# Tuning a nanobody against a Duganella HPt domain

The target, an HPt domain-containing protein from Duganella: MSTAIYQAIDPAVLMRLAGDRSTFRVLAQTFMEHAPELFRQLVSALQRGDYAAIGRLSHSLKGMTTLVGADRLTAQLQALEVAARSQQPAETPELGRLFMQVLTEVTASVEDDSIAA

The starting binder, a 126-residue nanobody: QVQLQESGGGLVMTGGSLRLSCAVSGRPLIILGMAWFRQAPGKEREFVSGMNLVFDETYSADSVKDRFTISRDKTKNTVYLQMNSLKPEDTAVYYCAASRGFDYDAYDRPSLYRYWGQGTQVTVSS

Here is the predicted structure of the unmutated complex.
Amino acid sequence: MSTAIYQAIDPAVLMRLAGDRSTFRVLAQTFMEHAPELFRQLVSALQRGDYAAIGRLSHSLKGMTTLVGADRLTAQLQALEVAARSQQPAETPELGRLFMQVLTEVTASVEDDSIAA
Amino acid sequence: QVQLQESGGGLVMTGGSLRLSCAVSGRPLIILGMAWFRQAPGKEREFVSGMNLVFDETYSADSVKDRFTISRDKTKNTVYLQMNSLKPEDTAVYYCAASRGFDYDAYDRPSLYRYWGQGTQVTVSS
């Protein structure tokens, strides 16, 4: 079952937005090209305790993770954004591991012809 | 299609050094992980060193971690294996491998890697 491959994302969410396989691939590739840099910047902001940057980067990345149905990562980014608005730290254990799982699954979805509109 | 080409192998004396290169070419897909494996005659292919290309995190097998270093040059799409203090037991064919995904629990398994080079021979003499 194609759903057994996807544990961190829901590619049906992106397909519903895209409407066809060609558009799906473009949007997934856009995620693959842009999300890693946003995530690297977020990690740097977390290390510095820069709450303004944490808030902005969490918000921006959350917009992308929502599109690919990455519910667990989206929830962690929401928690970071909320905490940053109150200038509070938030615990996000294994954030990097979860991000890499999401990215790996988005990459796999580009070649998965079983995902239909 | 992703293509991998190793270079830098050869014959070296015990205690010597070599630097292997793996040039990555082809289009269009993002590569998230790369690794070096080696295979000596009569043995299974074994993990040597690998890299998470998103975060530049590196990993090495315990047997080589003090002597071998993996690195990359993003501008050349090239990954390197610097091998120092070489021993006869390092004699093997060395393979570069690449994956479109990365798994923190399985980066040392050949099954993670979809793309493989042809291999380059490293021979360490006494």

The site is a helical surface running from the target's Met32, Phe39 and Arg40 across Arg97, Met100, Leu103, Thr104, Thr107, Val110 and Glu111. Every structure and outcome here comes from computer prediction, with no binding measured.

Each mutant is built on, and compared with, the best design so far, the incumbent. Mutations always refer to the nanobody, numbered sequentially along its chain rather than by an antibody scheme.

## CDR3 and its neighboring loops

Problem: The binder's Arg100 lies against target Thr107 and Glu111, hydrogen-bonding to the former's backbone and salt-bridging the latter. Its Tyr104 rests on target Arg97 and Met100. What does R100S/Y104D do?

Solution: It ranks far worse, with no reliable binding pose. Shortening two large side chains probably removes too much contact, though their shares cannot be separated.

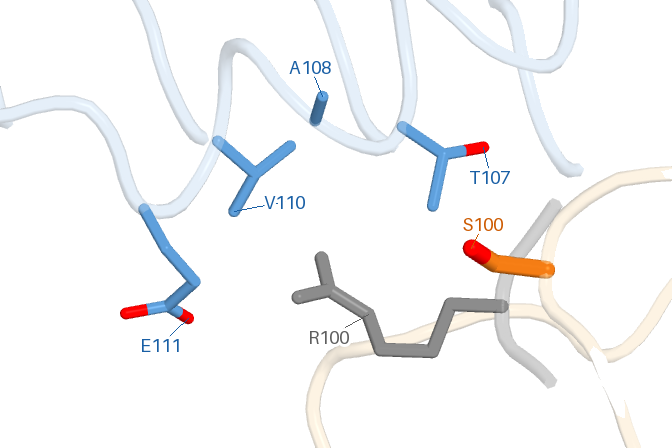
R100S near target Thr107 and Glu111, with the old side chain gray, the new one orange and target residues blue. Dashes in these pictures mark polar contacts in a single prediction; the text goes by what most predictions agree on, which may be fewer bonds.

Problem: Binder Gly101 just grazes target Thr104. How does G101A fare?

Solution: The mutant ranks worse, and its placement is uncertain. The loop may need glycine's flexibility, or lack room for a methyl group.

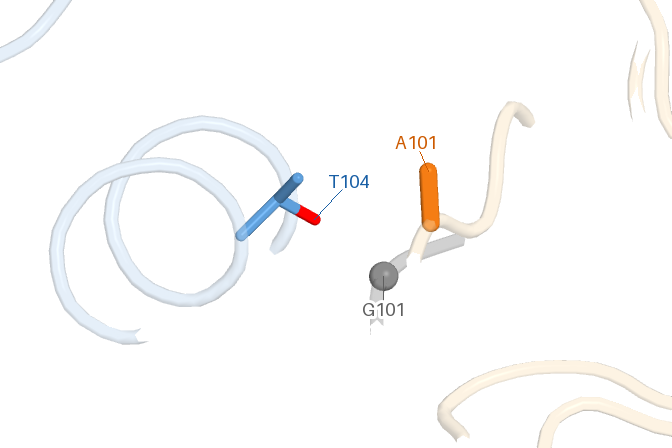
G101A beside target Thr104.

Problem: In CDR2, the binder's Phe55 nestles against target Phe39, Arg40, Phe99 and Met100. What about F55Y?

Solution: This one ranks far worse and yields no dependable pose. The added hydroxyl likely suits this mostly oily patch poorly, in bulk or polarity.

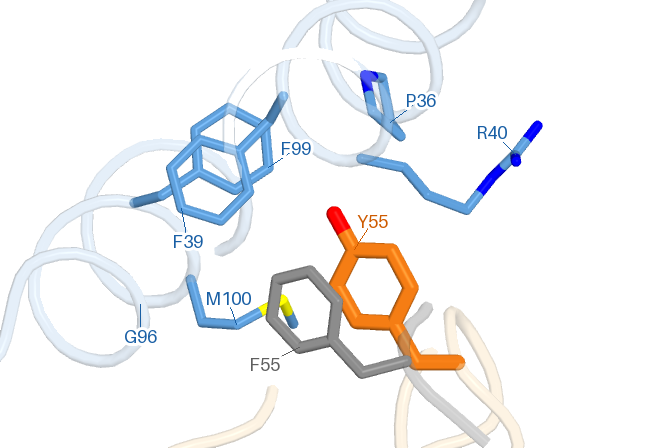
F55Y among target Phe39, Arg40, Phe99 and Met100.

Problem: Binder Leu29 brushes target Glu111, while binder Val54 touches target Met100 and makes a backbone hydrogen bond to Arg40. What if both change alongside Arg100, in L29I/V54L/R100Y?

Solution: The trio ranks far worse, without a convincing pose. Even conservative swaps alter shape, but the loss of arginine's bonds could equally be responsible.

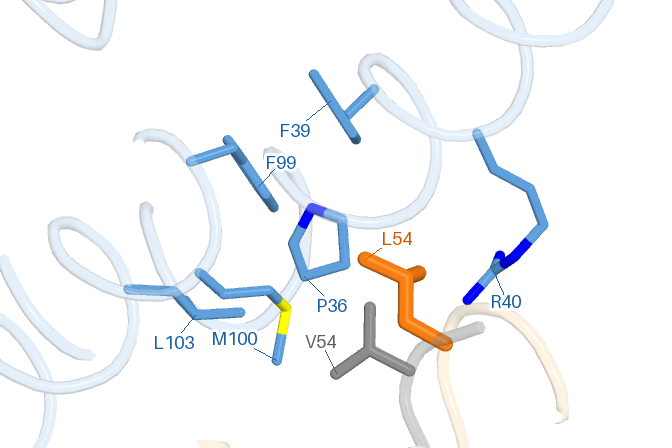
V54L near target Phe39, Arg40, Met100 and Leu103.

Problem: The binder's Ile30 leans on target Met32, and its Phe102 backbone hydrogen-bonds to target Thr104. How does I30M/F102Q compare?

Solution: It ranks far worse and cannot be placed reliably. Glutamine could in principle keep a backbone bond, so the lost ring or the floppier methionine may be the cost.

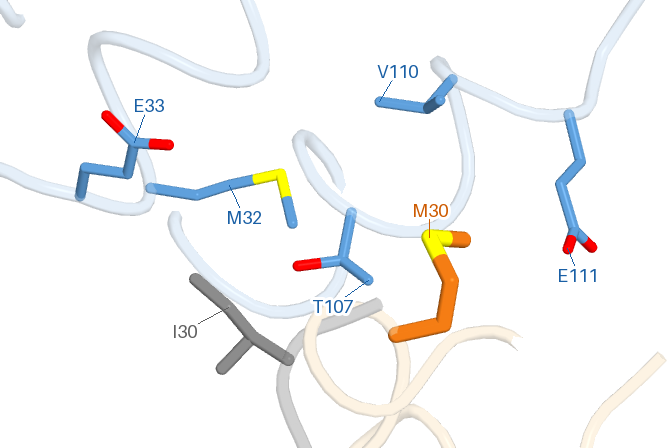
I30M near target Met32 and Thr107.

## The patch around target Thr107 and Glu111

Problem: Binder Arg100 grips these two residues, and neighboring Gly101 skims target Thr104. What happens with R100Y/G101T?

Solution: The pair ranks far worse, leaving the pose unresolved. Tyrosine has no positive charge, and branched threonine may strain a loop position that already disfavored alanine.

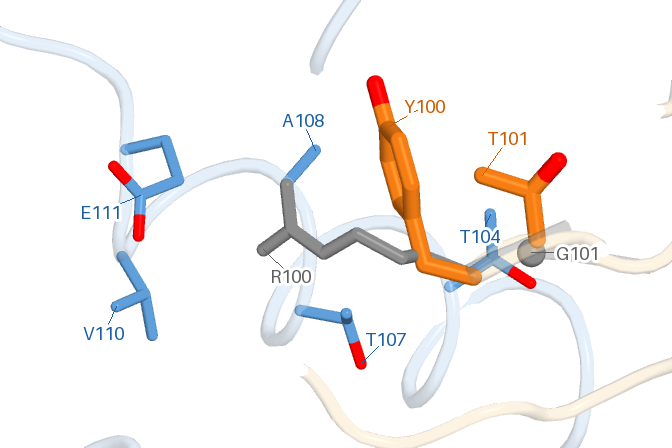
R100Y/G101T facing target Thr104, Thr107 and Glu111.

Problem: Binder Ile30 meets target Met32, binder Asn52 lightly touches target Met100, and binder Arg100 pairs with Glu111. Where does I30Y/N52V/R100N land?

Solution: It ranks worse, with no trustworthy pose. All three loops change, so the cause stays open.

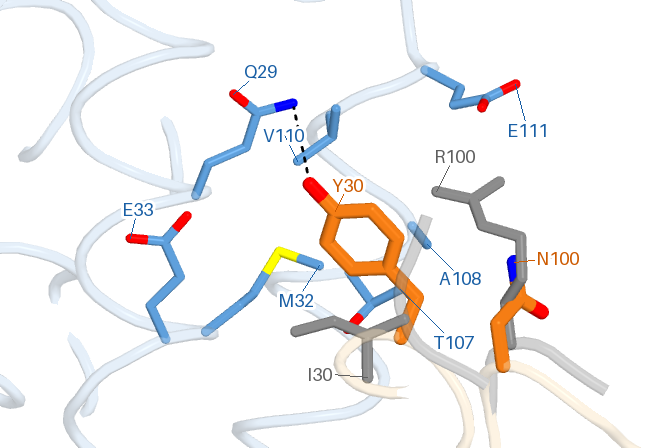
I30Y and R100N near target Met32, Thr107 and Glu111.

Problem: What does R100L alone do, replacing the binder's link to target Thr107 and Glu111?

Solution: Alone, it ranks far worse and gives no settled pose. Leucine can form neither of arginine's side-chain bonds, and presumably nothing in this mutant compensates.

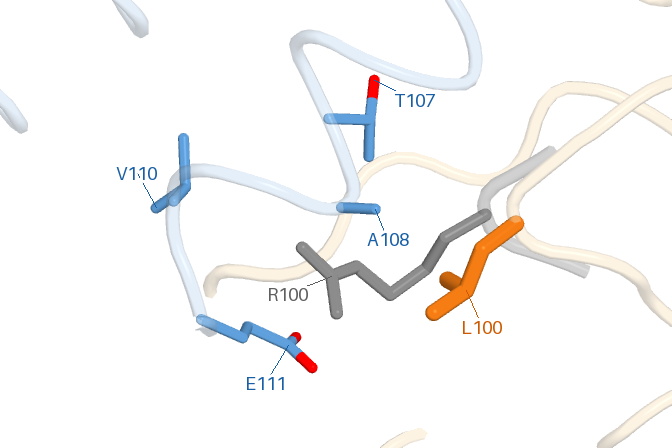
R100L beside target Thr107 and Glu111.

## The stretch from target Arg97 to Thr104

Problem: The binder's Phe102 backbone bonds to target Thr104, and its Asp105 forms a salt bridge with target Arg97. What comes of F102L/D105W?

Solution: The result ranks far worse, its pose in doubt. Tryptophan cannot replace the charge pair, and losing the ring at 102 may contribute.

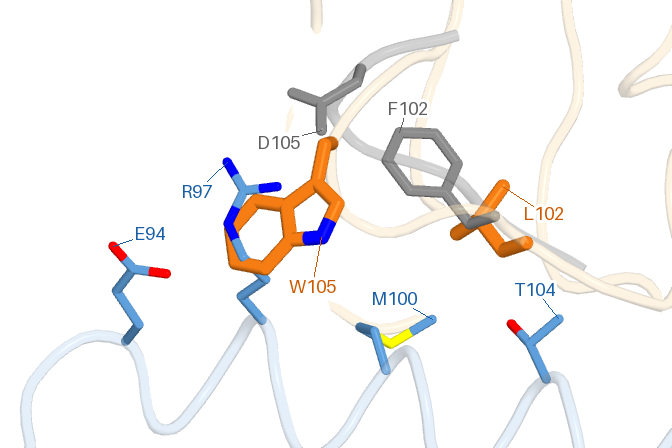
F102L/D105W laid onto the incumbent's pose, near target Arg97, Met100 and Thr104.

Problem: Binder Leu32 sits on target Leu103, binder Asn52 skims target Met100, and binder Tyr104 covers target Arg97 and Met100. How about L32F/N52V/Y104N?

Solution: No credible pose emerges, and it ranks far worse. Crowding at 32 and lost aromatic packing at 104 are both plausible explanations.

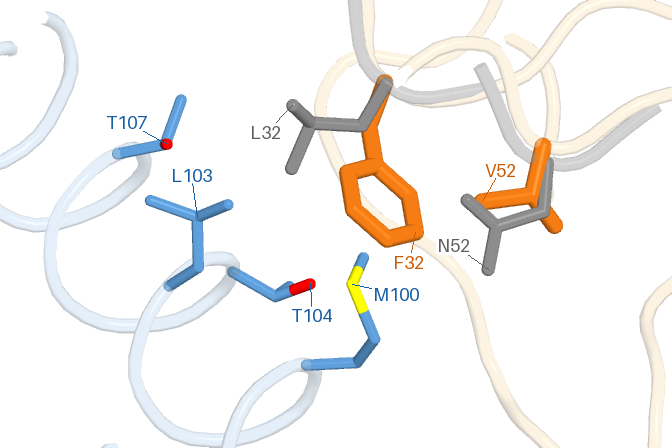
L32F and N52V laid onto the incumbent's pose, near target Met100 and Leu103.

Problem: Binder Leu29 only grazes target Glu111, and binder Phe102 bonds to target Thr104 through its backbone. What does L29N/F102M bring?

Solution: It too ranks far worse, with no firm placement. Polar asparagine or the missing ring could unsettle a loop, but neither mutation is isolated.

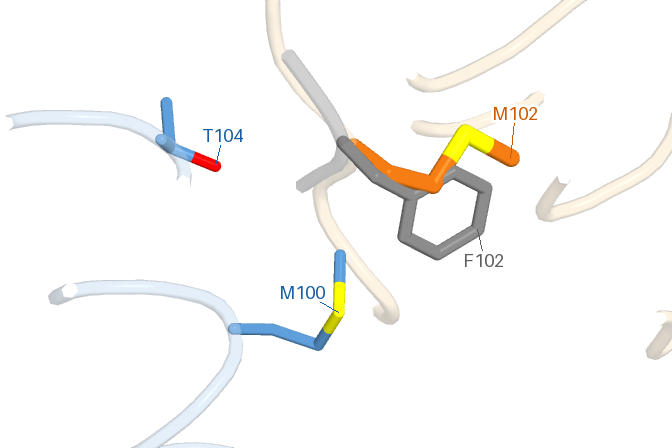
F102M beside target Met100 and Thr104.

Problem: Binder Phe55 contacts target Phe39, Arg40, Phe99 and Met100. What does F55L do?

Solution: It ranks better and becomes the incumbent. Leu55 keeps only the Phe39 and Met100 contacts, while binder Asn52 now settles against that methionine. Given the tyrosine result, a smaller nonpolar side chain probably lets CDR2 seat more comfortably.

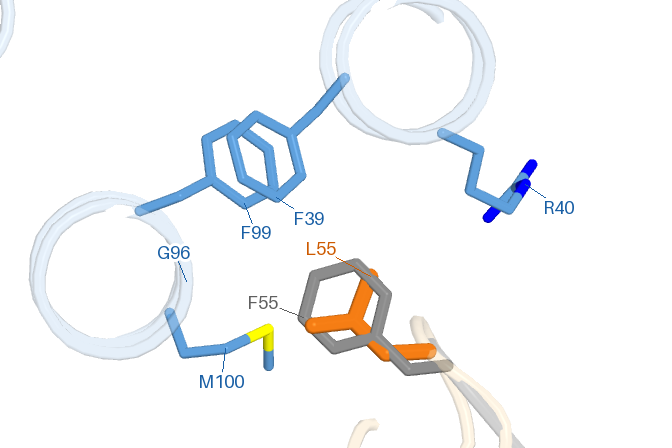
F55L among target Phe39, Arg40, Phe99 and Met100.

Problem: In this incumbent, binder Phe102 rests on target Met100 and keeps its backbone bond to Thr104. Binder Asp108 makes no lasting contact. How does F102Y/D108Y fare?

Solution: The pair ranks better and is carried forward. Tyr102 preserves both interactions, Tyr108 has no steady partner, and binder Leu32 gains contact with target Thr104. Retaining a ring at 102 may matter, but neither mutation can claim the gain.

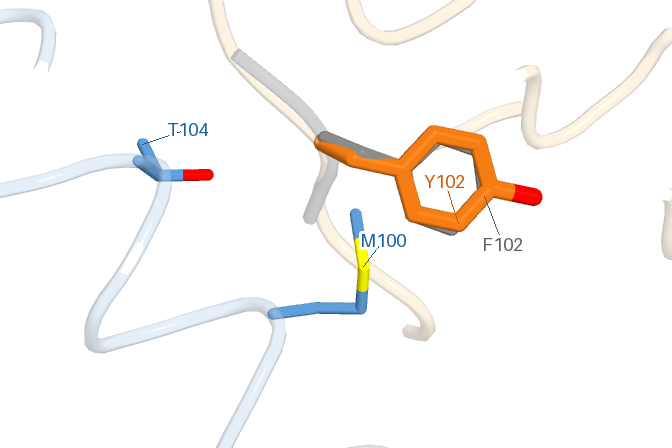
F102Y beside target Met100 and Thr104.

## Where CDR1 and CDR3 meet the target

Problem: Binder Asp56 has no steady target contact, Arg100 still touches target Thr107 and salt-bridges Glu111, and Gly101 skims target Thr104. What about D56E/R100H/G101A?

Solution: This combination ranks far worse. His100 merely brushes Thr107 and the salt bridge is gone, while Glu56 and Ala101 add no contact. Alanine is a suspect, having already hurt by itself.

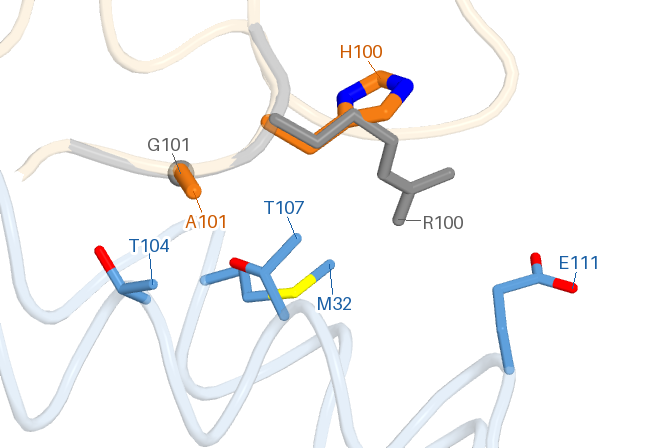
R100H and G101A near target Thr104, Thr107 and Glu111.

Problem: Binder Gly33 and Ala106 make no lasting target contact, unlike Arg100 on target Thr107 and Glu111. Where does G33A/R100H/A106T land?

Solution: It ranks better, giving a new incumbent. His100 again only brushes Thr107, and Ala33 and Thr106 have no steady partners. However, binder Leu29 now lies against target Thr107, Val110 and Glu111. That packing may replace arginine's contribution, though which mutation enables it is unknown.

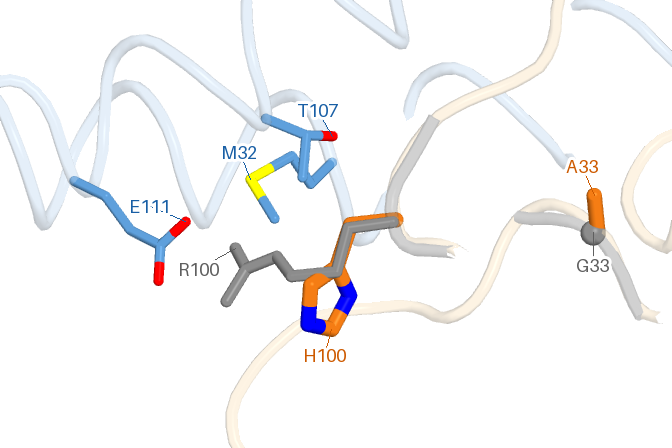
R100H and G33A with target Met32, Thr107 and Glu111.

Problem: Binder Ile30 now only skims target Met32 and Thr107, and binder Pro28 and Pro110 have no steady contacts. What does P28T/I30P/P110A do?

Solution: The mutant ranks better and takes over. Pro30 sits snugly on Met32 and Thr107, although binder Leu32 loses target Thr104. Thr28 and Ala110 make no lasting contact. Moving the proline may shape CDR1 to this surface, but the three mutations are untested separately.

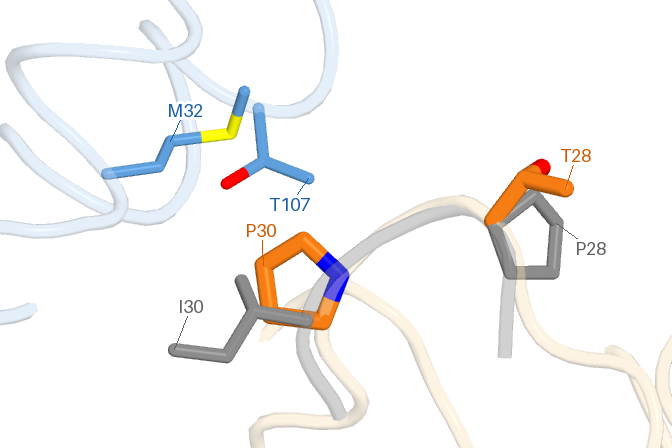
I30P and P28T with target Met32 and Thr107.

Problem: Binder Gly101 grazes target Thr104, binder Tyr102 bonds to that threonine and touches target Met100, and binder Asp105 pairs with Arg97. How does G101Y/Y102P/D105N compare?

Solution: It ranks far worse, and the pose becomes unreliable. Each mutation could hurt: tyrosine adds bulk, proline lacks a backbone NH to donate, and asparagine removes the charge.

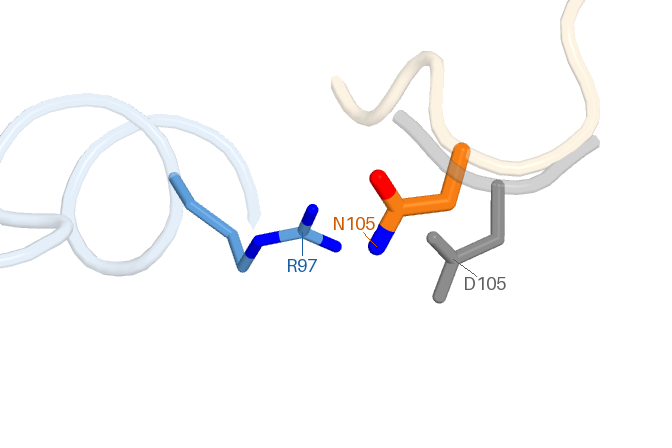
D105N laid onto the incumbent's pose, beside target Arg97.

Problem: Binder Leu29 covers target Thr107, Val110 and Glu111, and binder Pro30 rests on target Met32 and Thr107. What follows from L29S/P30I?

Solution: The pair ranks far worse. Ser29 only grazes Met32, and Ile30 only Thr107. Binder Leu32 loses target Met100, though binder Val54 gains target Pro36. Stripping away CDR1's nonpolar packing probably costs especially dearly with Arg100 gone.

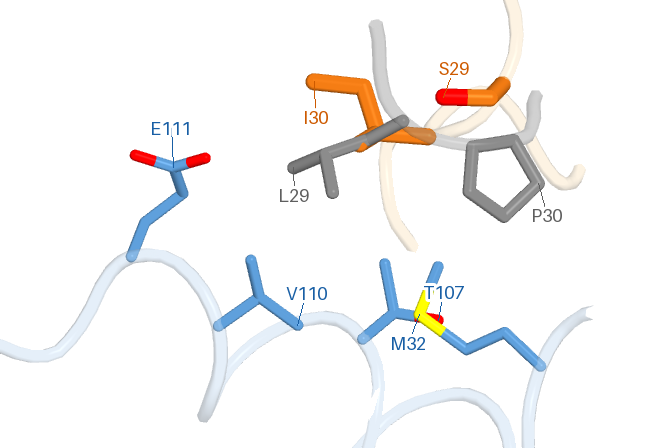
L29S/P30I near target Met32, Thr107, Val110 and Glu111.

## What this target wants

The best design carries P28T/I30P/G33A/F55L/R100H/F102Y/A106T/D108Y/P110A. It ranks far better than the start, with a confidently predicted interface.

Its sequence: QVQLQESGGGLVMTGGSLRLSCAVSGRTLPILAMAWFRQAPGKEREFVSGMNLVLDETYSADSVKDRFTISRDKTKNTVYLQMNSLKPEDTAVYYCAASHGYDYDTYYRASLYRYWGQGTQVTVSS

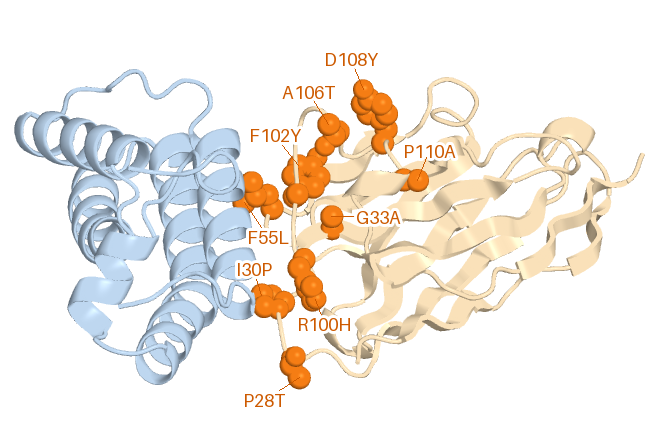
The final complex, with the target pale blue, the binder pale orange and side chains that differ from the start as orange spheres.

The predictions favor compact nonpolar side chains in CDR1 and CDR2. The binder's Leu29 and Pro30 cover the target's Met32, Thr107 and Val110, while its Leu32, Val54 and Leu55 share the patch formed by target Phe39, Met100 and Leu103. At binder position 55, leucine beats phenylalanine, and tyrosine is best avoided.

In CDR3, they favor glycine at 101 and, more tentatively, aromatic rings at 102 and 104 against target Met100. Backbone hydrogen bonds from binder positions 54 and 102 reach target Arg40 and Thr104. Two salt bridges remain, binder Asp105 to target Arg97 and binder Arg114 to target Glu111.

The modelled results argue against neutralizing Asp105 or making Leu29 small and polar, although both were tried only in combinations. They also warn against dropping binder Arg100 without compensation: its replacement ranks better only where Leu29 takes up packing on the same patch.